Target: large ribosomal subunit protein uL14 from Fusobacterium nucleatum subsp. nucleatum.

Target sequence: MVQQQTILNVADNSGAKKLMVIRVLGGSRKRFGKIGDIVVASVKEAIPGGNVKKGDIVKAVIVRTRKETRRDDGSYIKFDDNAGVVINNNNEPRATRIFGPVARELRARNFMKILSLAIEVI

Starting minibinder sequence: DDDDDDIIFDAARRAARLARRAREYRDDPDYRDYRESVYIIVPDGGRRFRLRIRIRNGAVSARFRQ

Backbone model:
């Protein structure tokens, strides 16, 4: 379950490796983030010499969760990690590559660039 | 049951596509030690069928269990 203090793996080549969720966006009472939600996060781990540094505050979209996501057909999807993709203020990825699969629920939130860059949409 | 078969067939098709695309990244250092599993869970009465799609080092496999 993604919430404040959750650690996200970064699923892109932005230079960030781990994020800690500060806040889930989408309302003053929103506590839990699901696939397609945007979070404000601090960078907890980054590649040396990259454009993104430890301590930077970034926005990210949740692309995978360990917690099951229920689908309209009655099936569920889950992953072995919680993962995010770093985005800019236009909600576009800052990176040029997305690592691993992403959940199709991103389509309903119009993250079409992330979907096009991912190795597979599941 | 026919709807369940459609879900499983779609998941298998996506796993095959993922396997083809993962080969393009086999020598990529970012994927060398990359591991991930995707679980598609289909409830059927009181039971849950699970498809696990496993990604490891540019290779993909899929397994079903009840």

All structures and outcomes here come from computation, and none from experiment.

## Variant 1: positions 26, 34, 36 and 37

The binder substitutions are Arg26 to Ala, Tyr34 to Leu, Glu36 to Gln and Ser37 to Thr. Arg26 has no lasting contact, Tyr34 covers target Phe99 and Gly100, Glu36 forms a salt bridge with target Arg64, and Ser37 hydrogen-bonds to target Asp80.

Predicted binding is reduced, so the starting design stays. Gln36 and Thr37 both make hydrogen bonds, but Leu34 misses Phe99, and binder Tyr39 leaves target Phe79 and Asp80. The lost packing may outweigh the polar gains.

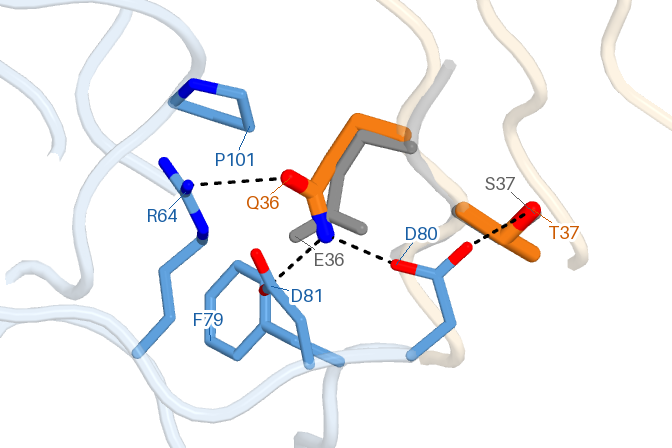
Glu36 to Gln and Ser37 to Thr near target Arg64 and Asp80, with old side chains gray, new ones orange and target residues blue. Throughout, dashed lines are the polar contacts of just the one model drawn; the discussion ignores those that don't recur across predictions.

## Variant 2: positions 14 and 43

Arg14 to Ile comes with Pro43 to Tyr. Arg14 pairs with target Glu120, bonds to the Val121 backbone and touches Ile122, while Pro43 rests on target Tyr76.

The pair is expected to reduce affinity and is dropped. Tyr43 still meets Tyr76, but Ile14 holds no lasting contact. Losing arginine's reach and charge at the target's C-terminus is a likely cost.

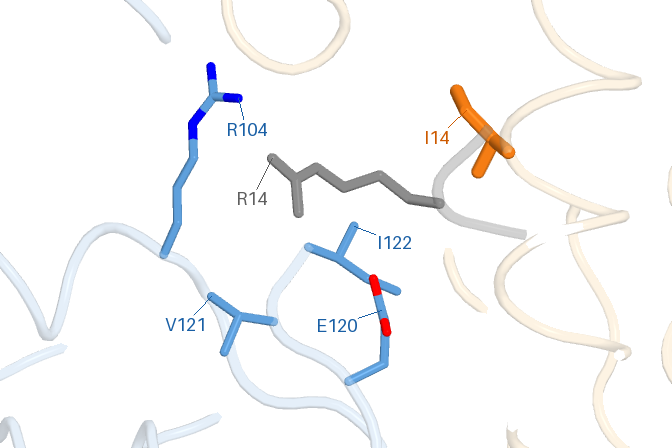
Arg14 to Ile near target Glu120, Val121 and Ile122.

## Variant 3: positions 18, 22, 25 and 37

This variant combines Leu18 to Met, Ala22 to Leu and Tyr25 to Arg in the helix with Ser37 to Thr in the first strand. Leu18 and Tyr25 lie against target Ile119, which Ala22 only grazes, and Ser37 bonds to target Asp80.

Predicted binding is improved, making this the best design so far. Leu22 reaches Ile119, Met18 adds target Pro101, and Thr37 keeps Asp80. Fuller hydrophobic packing may outweigh placing Arg25 near the like-charged target Arg97, though no single substitution can be credited.

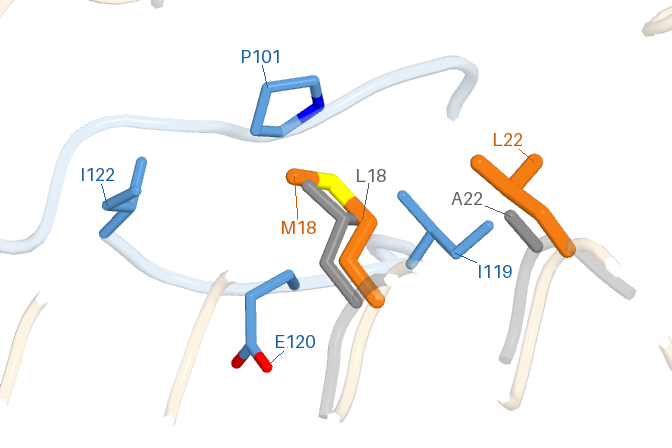
Leu18 to Met and Ala22 to Leu beside target Pro101, Ile119 and Glu120.

## Variant 4: positions 36 and 48

Glu36 to Gln and Arg48 to Phe replace residues that form salt bridges with target Arg64 and Glu68, respectively.

Predicted binding is essentially unchanged, and neither is kept. Gln36 hydrogen-bonds to target Arg64, Asp80 and Asp81, and Phe48 leans on target Tyr76. These gains seem to balance the lost charge pairs.

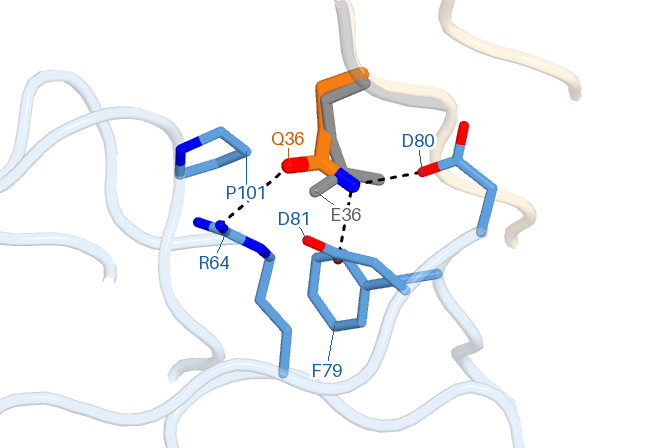
Glu36 to Gln among target Arg64, Asp80 and Asp81.

## Variant 5: positions 34, 39 and 40

The substitutions are Tyr34 to Phe, Tyr39 to Phe and Ile40 to Arg. Tyr34 touches target Gly100, Tyr39 pairs backbone to backbone with target Lys78, and Ile40 sits against target Ile77.

Predicted binding is greatly reduced, and the variant is discarded. The strand pairing slips by one residue: Arg40 takes over Lys78, and binder Val38 pairs with target Asp80. Phe39 moves to target Phe79 and Ile122, and Phe34 to target Phe99. A charged side chain facing the hydrophobic Ile77 plausibly drives the slip.

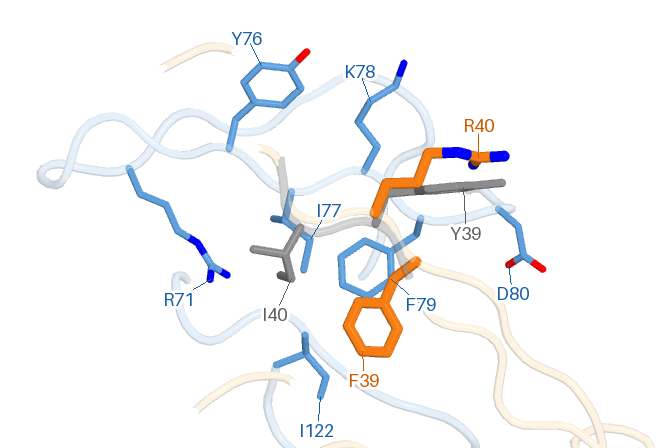
Tyr39 to Phe and Ile40 to Arg along target Ile77, Lys78 and Phe79.

## Variant 6: positions 22 and 48

Leu22 to Phe alters a contact with target Ile119, and Arg48 to Tyr replaces the salt-bridge partner of target Glu68.

Expected affinity stays about level, so the best design so far stands. Phe22 still meets Ile119, while Tyr48 only brushes target Tyr76. Leucine may already supply the packing available at position 22.

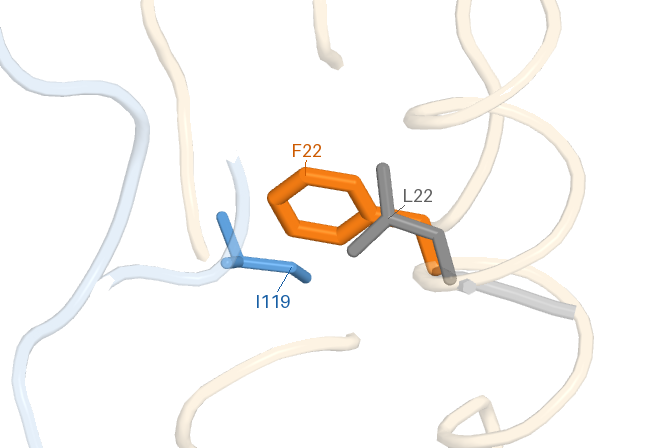
Leu22 to Phe beside target Ile119.

## Variant 7: positions 30, 36 and 48

Asp30 to Glu joins Glu36 to Gln and Arg48 to Phe. The old residues form salt bridges with target Arg97, Arg64 and Glu68, respectively, and Asp30 also touches target Phe99.

The set is expected to enhance affinity slightly, and all three are carried forward. Gln36 and Phe48 repeat their contacts from variant 4, which differs only at position 30, so Glu30 appears to tip the balance. It keeps Phe99 but loses the salt bridge, and its contacts do not explain the gain.

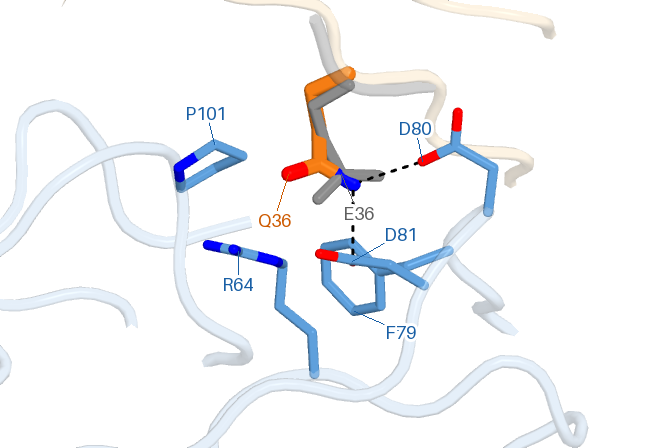
Glu36 to Gln with target Arg64, Asp80, Asp81 and Pro101.

## Variant 8: positions 28 and 30

Asp28 to Tyr and Glu30 to Val change the binder loop, where Asp28 pairs with target Arg97 and Glu30 lies against target Phe99.

Predicted binding is reduced, and both acids stay. Val30 retains Phe99, but Tyr28 hardly reaches Arg97, and binder Tyr31 lets go of target Phe99 and Gly100. Negative charge near Arg97 probably helps position this loop.

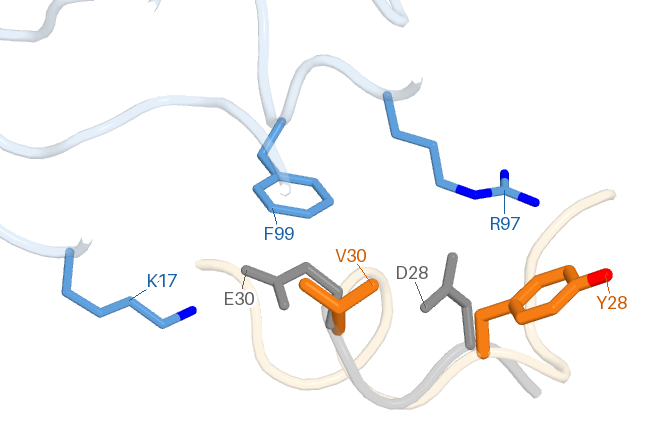
Asp28 to Tyr and Glu30 to Val near target Arg97 and Phe99.

## Variant 9: positions 10, 18, 28 and 43

Here the substitutions are Asp10 to Trp, Met18 to Tyr, Asp28 to Trp and Pro43 to His. The aspartates pair with target Arg104 and Arg97, respectively. Met18 contacts target Pro101, Ile119 and Glu120, and Pro43 meets target Gly74 and Ser75.

A large loss of affinity is predicted, and none is kept. Tyr18 preserves its partners, but His43 only skims Gly74. Trp10 lies on target Ile122 and Trp28 on target Arg97 and Phe99, packing that may be a poor exchange for the salt bridges.

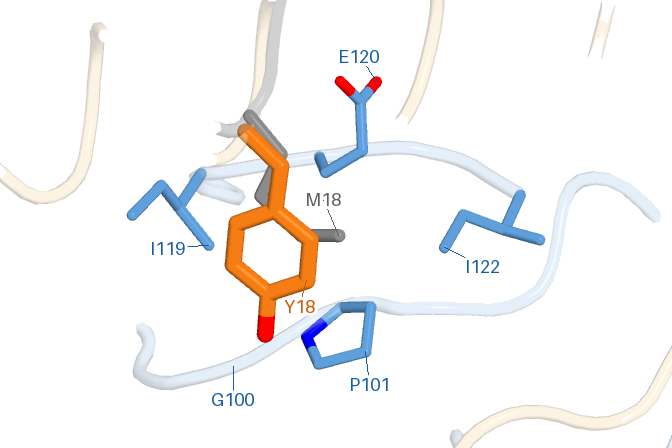
Met18 to Tyr near target Pro101, Ile119 and Glu120.

## Variant 10: positions 37 and 41

Thr37 to His and Ile41 to Val alter strand residues that touch and share backbone hydrogen bonds with target Asp80 and Tyr76, respectively.

This variant is expected to reduce affinity and is set aside. Both new residues keep those interactions, leaving the cause unclear. Binder Phe48 does lose Tyr76, which may reflect looser packing around the smaller valine.

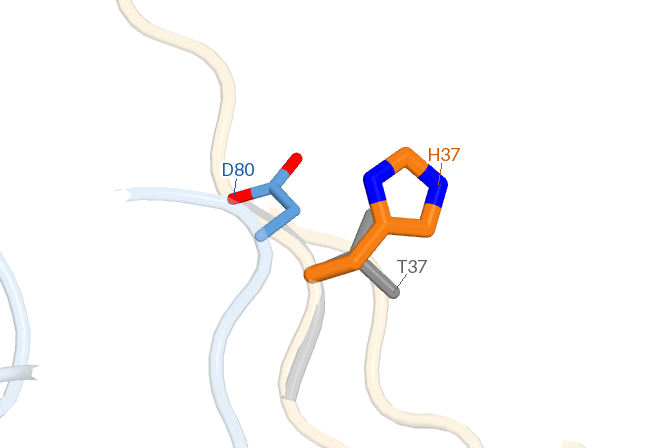
Thr37 to His beside target Asp80.

## Variant 11: positions 7 and 43

Ile7 to Lys and Pro43 to Tyr address the same stretch of the target: Ile7 contacts its Asp73 and Ser75, and Pro43 its Gly74 and Ser75.

Predicted binding is sharply reduced, so both are dropped. Lys7 bonds to the Asp73 backbone but leaves Ser75, and Tyr43 finds no stable partner. Binder Arg14 also loses its salt bridge with target Glu120, suggesting that the disturbance spreads along the helix.

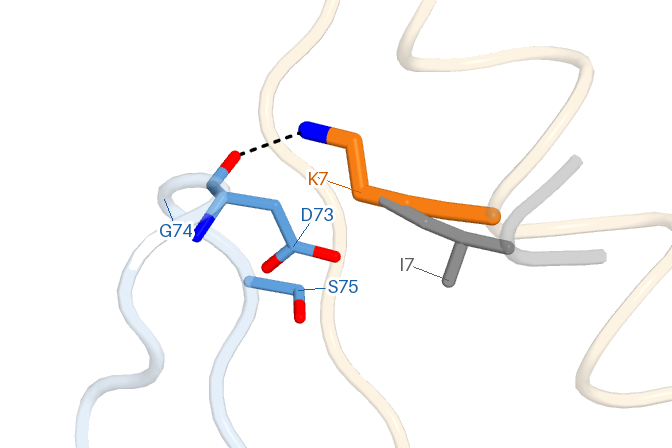
Ile7 to Lys near target Asp73, Gly74 and Ser75.

## Variant 12: positions 30, 31 and 42

This variant makes Glu30 to Trp, Tyr31 to Asn and Val42 to Gln. Glu30 and Tyr31 both touch target Phe99, and Tyr31 also meets target Ile119 and bonds to the Gly100 backbone. Val42 just grazes target Ser75.

Predicted binding is greatly reduced, and the variant is rejected. The binder cannot be placed reliably on the target, so no new contacts can be assigned. Removing the well-connected Tyr31 ring is one possible cause.

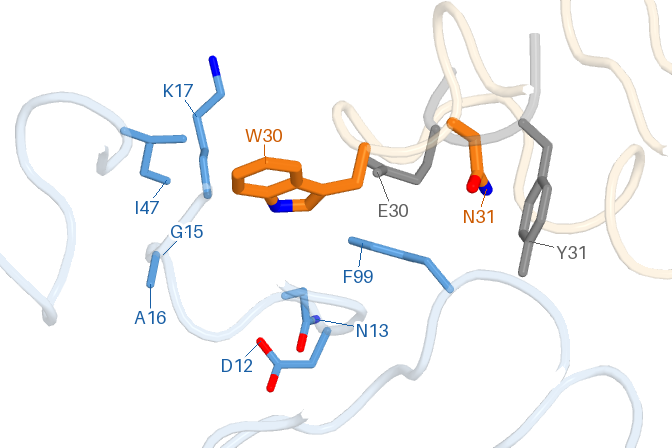
Glu30 to Trp and Tyr31 to Asn, drawn with target residues including Lys17, Ile47 and Phe99.

## Variant 13: positions 18 and 65

Met18 to Leu restores the starting residue where methionine contacts target Pro101, Ile119 and Glu120. Arg65 to Glu changes a residue in the binder's third strand that has no lasting target contact.

Predicted binding is slightly improved, and this becomes the best design so far. Leu18 gives up Pro101, while binder Arg17 and Arg25 settle against Glu120 and Ile119, respectively. Glu65 stays out of contact. Either helix seating or overall charge could be responsible.

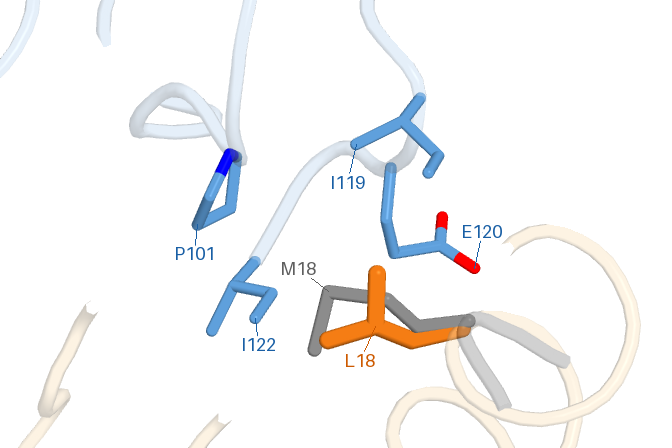
Met18 to Leu beside target Pro101, Ile119 and Glu120.

## Variant 14: positions 30, 36 and 50

Two reversions, Glu30 to Asp and Gln36 to Glu, accompany Arg50 to Glu. Glu30 touches target Phe99, Gln36 bonds to target Arg64, Asp80 and Asp81, and Arg50 lies near the like-charged target Lys78.

Together they are expected to reduce affinity and are not adopted. Salt bridges to target Arg97 and Arg64 return, but Glu50 scarcely reaches Lys78. Glu36 puts negative charge beside Asp80 and Asp81, and that repulsion may contribute.

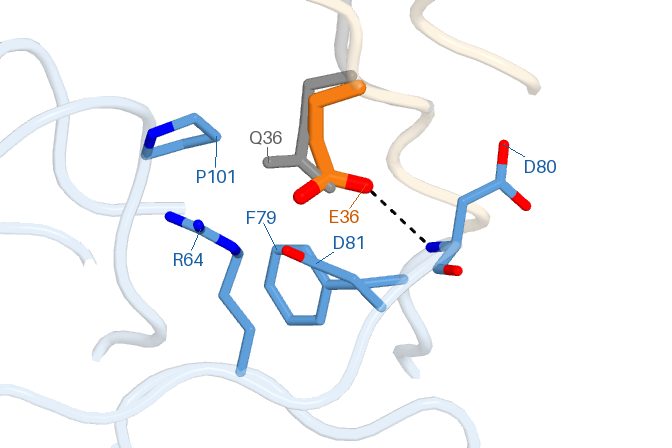
Gln36 to Glu among target Arg64, Asp80 and Asp81.

## Variant 15: positions 30, 34 and 50

Glu30 to Asp is combined with Tyr34 to Leu and Arg50 to Leu. The old residues sit by target Phe99, Gly100 and Lys78, respectively.

Predicted binding is slightly reduced, and the best design so far stands. Asp30 pairs with target Arg97, Leu34 adds Phe99, and Leu50 has no steady partner. Binder Tyr31 loses its hydrogen bond to Gly100, so a small loop rearrangement may offset the gains.

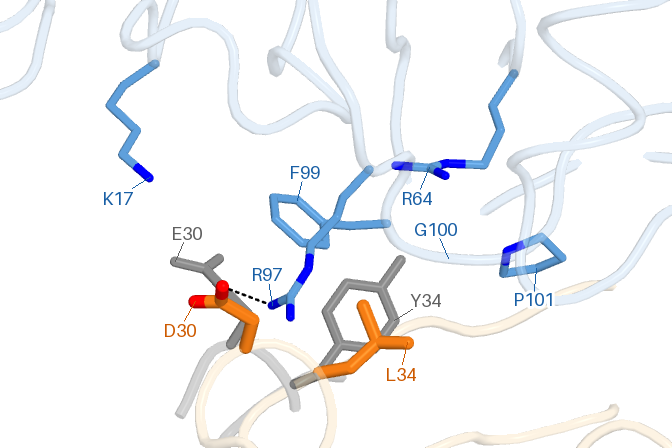
Tyr34 to Leu and Glu30 to Asp near target Arg97, Phe99 and Gly100.

## The resulting design

Variant 13 is the best overall, with predicted binding greatly improved over the start and a confidently modelled interface. It carries Ala22 to Leu, Tyr25 to Arg, Asp30 to Glu, Glu36 to Gln, Ser37 to Thr, Arg48 to Phe and Arg65 to Glu.

Final sequence: DDDDDDIIFDAARRAARLARRLRERRDDPEYRDYRQTVYIIVPDGGRFFRLRIRIRNGAVSARFEQ

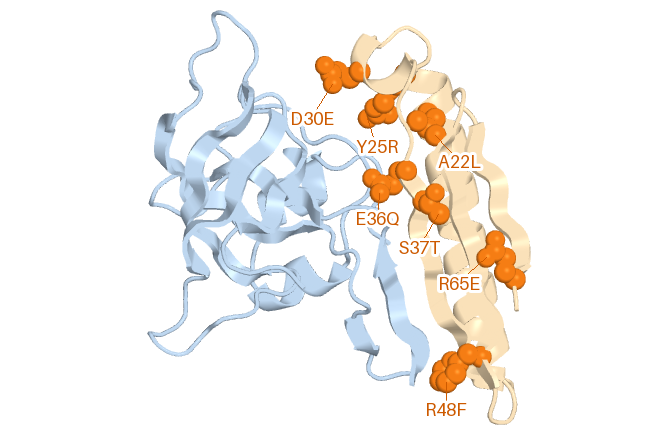
The final complex, with the target pale blue, the binder pale orange and side chains that differ from the start as orange spheres.

## What the target wants from a binder

The predictions favor a binder strand whose positions 37, 39 and 41 pair with the backbone of target Asp80, Lys78 and Tyr76. The preferred side chains are threonine at 37 and hydrophobic ones at 38, 40 and 41. Neutral Gln36 suits the mixed charges of target Arg64, Asp80 and Asp81, though its separate benefit is unproven.

On the helix, they favor aliphatic residues at 18 and 22 against target Ile119, arginines at 14, 17 and 21 around target Glu120, Asp10 opposite target Arg104, and Ile7 by target Asp73 and Ser75. In the loop, they favor Asp28 facing target Arg97, with Glu30 and Tyr31 against target Phe99.

The predictions argue against positive charge at binder positions 7 or 40, aromatic replacements for Asp10, Asp28 or Pro43, and removal of Arg14 or Tyr31, although each warning rests on combined substitutions. Extra salt bridges do not reliably improve predicted binding, so they are best sought only where strand pairing and hydrophobic packing stay intact.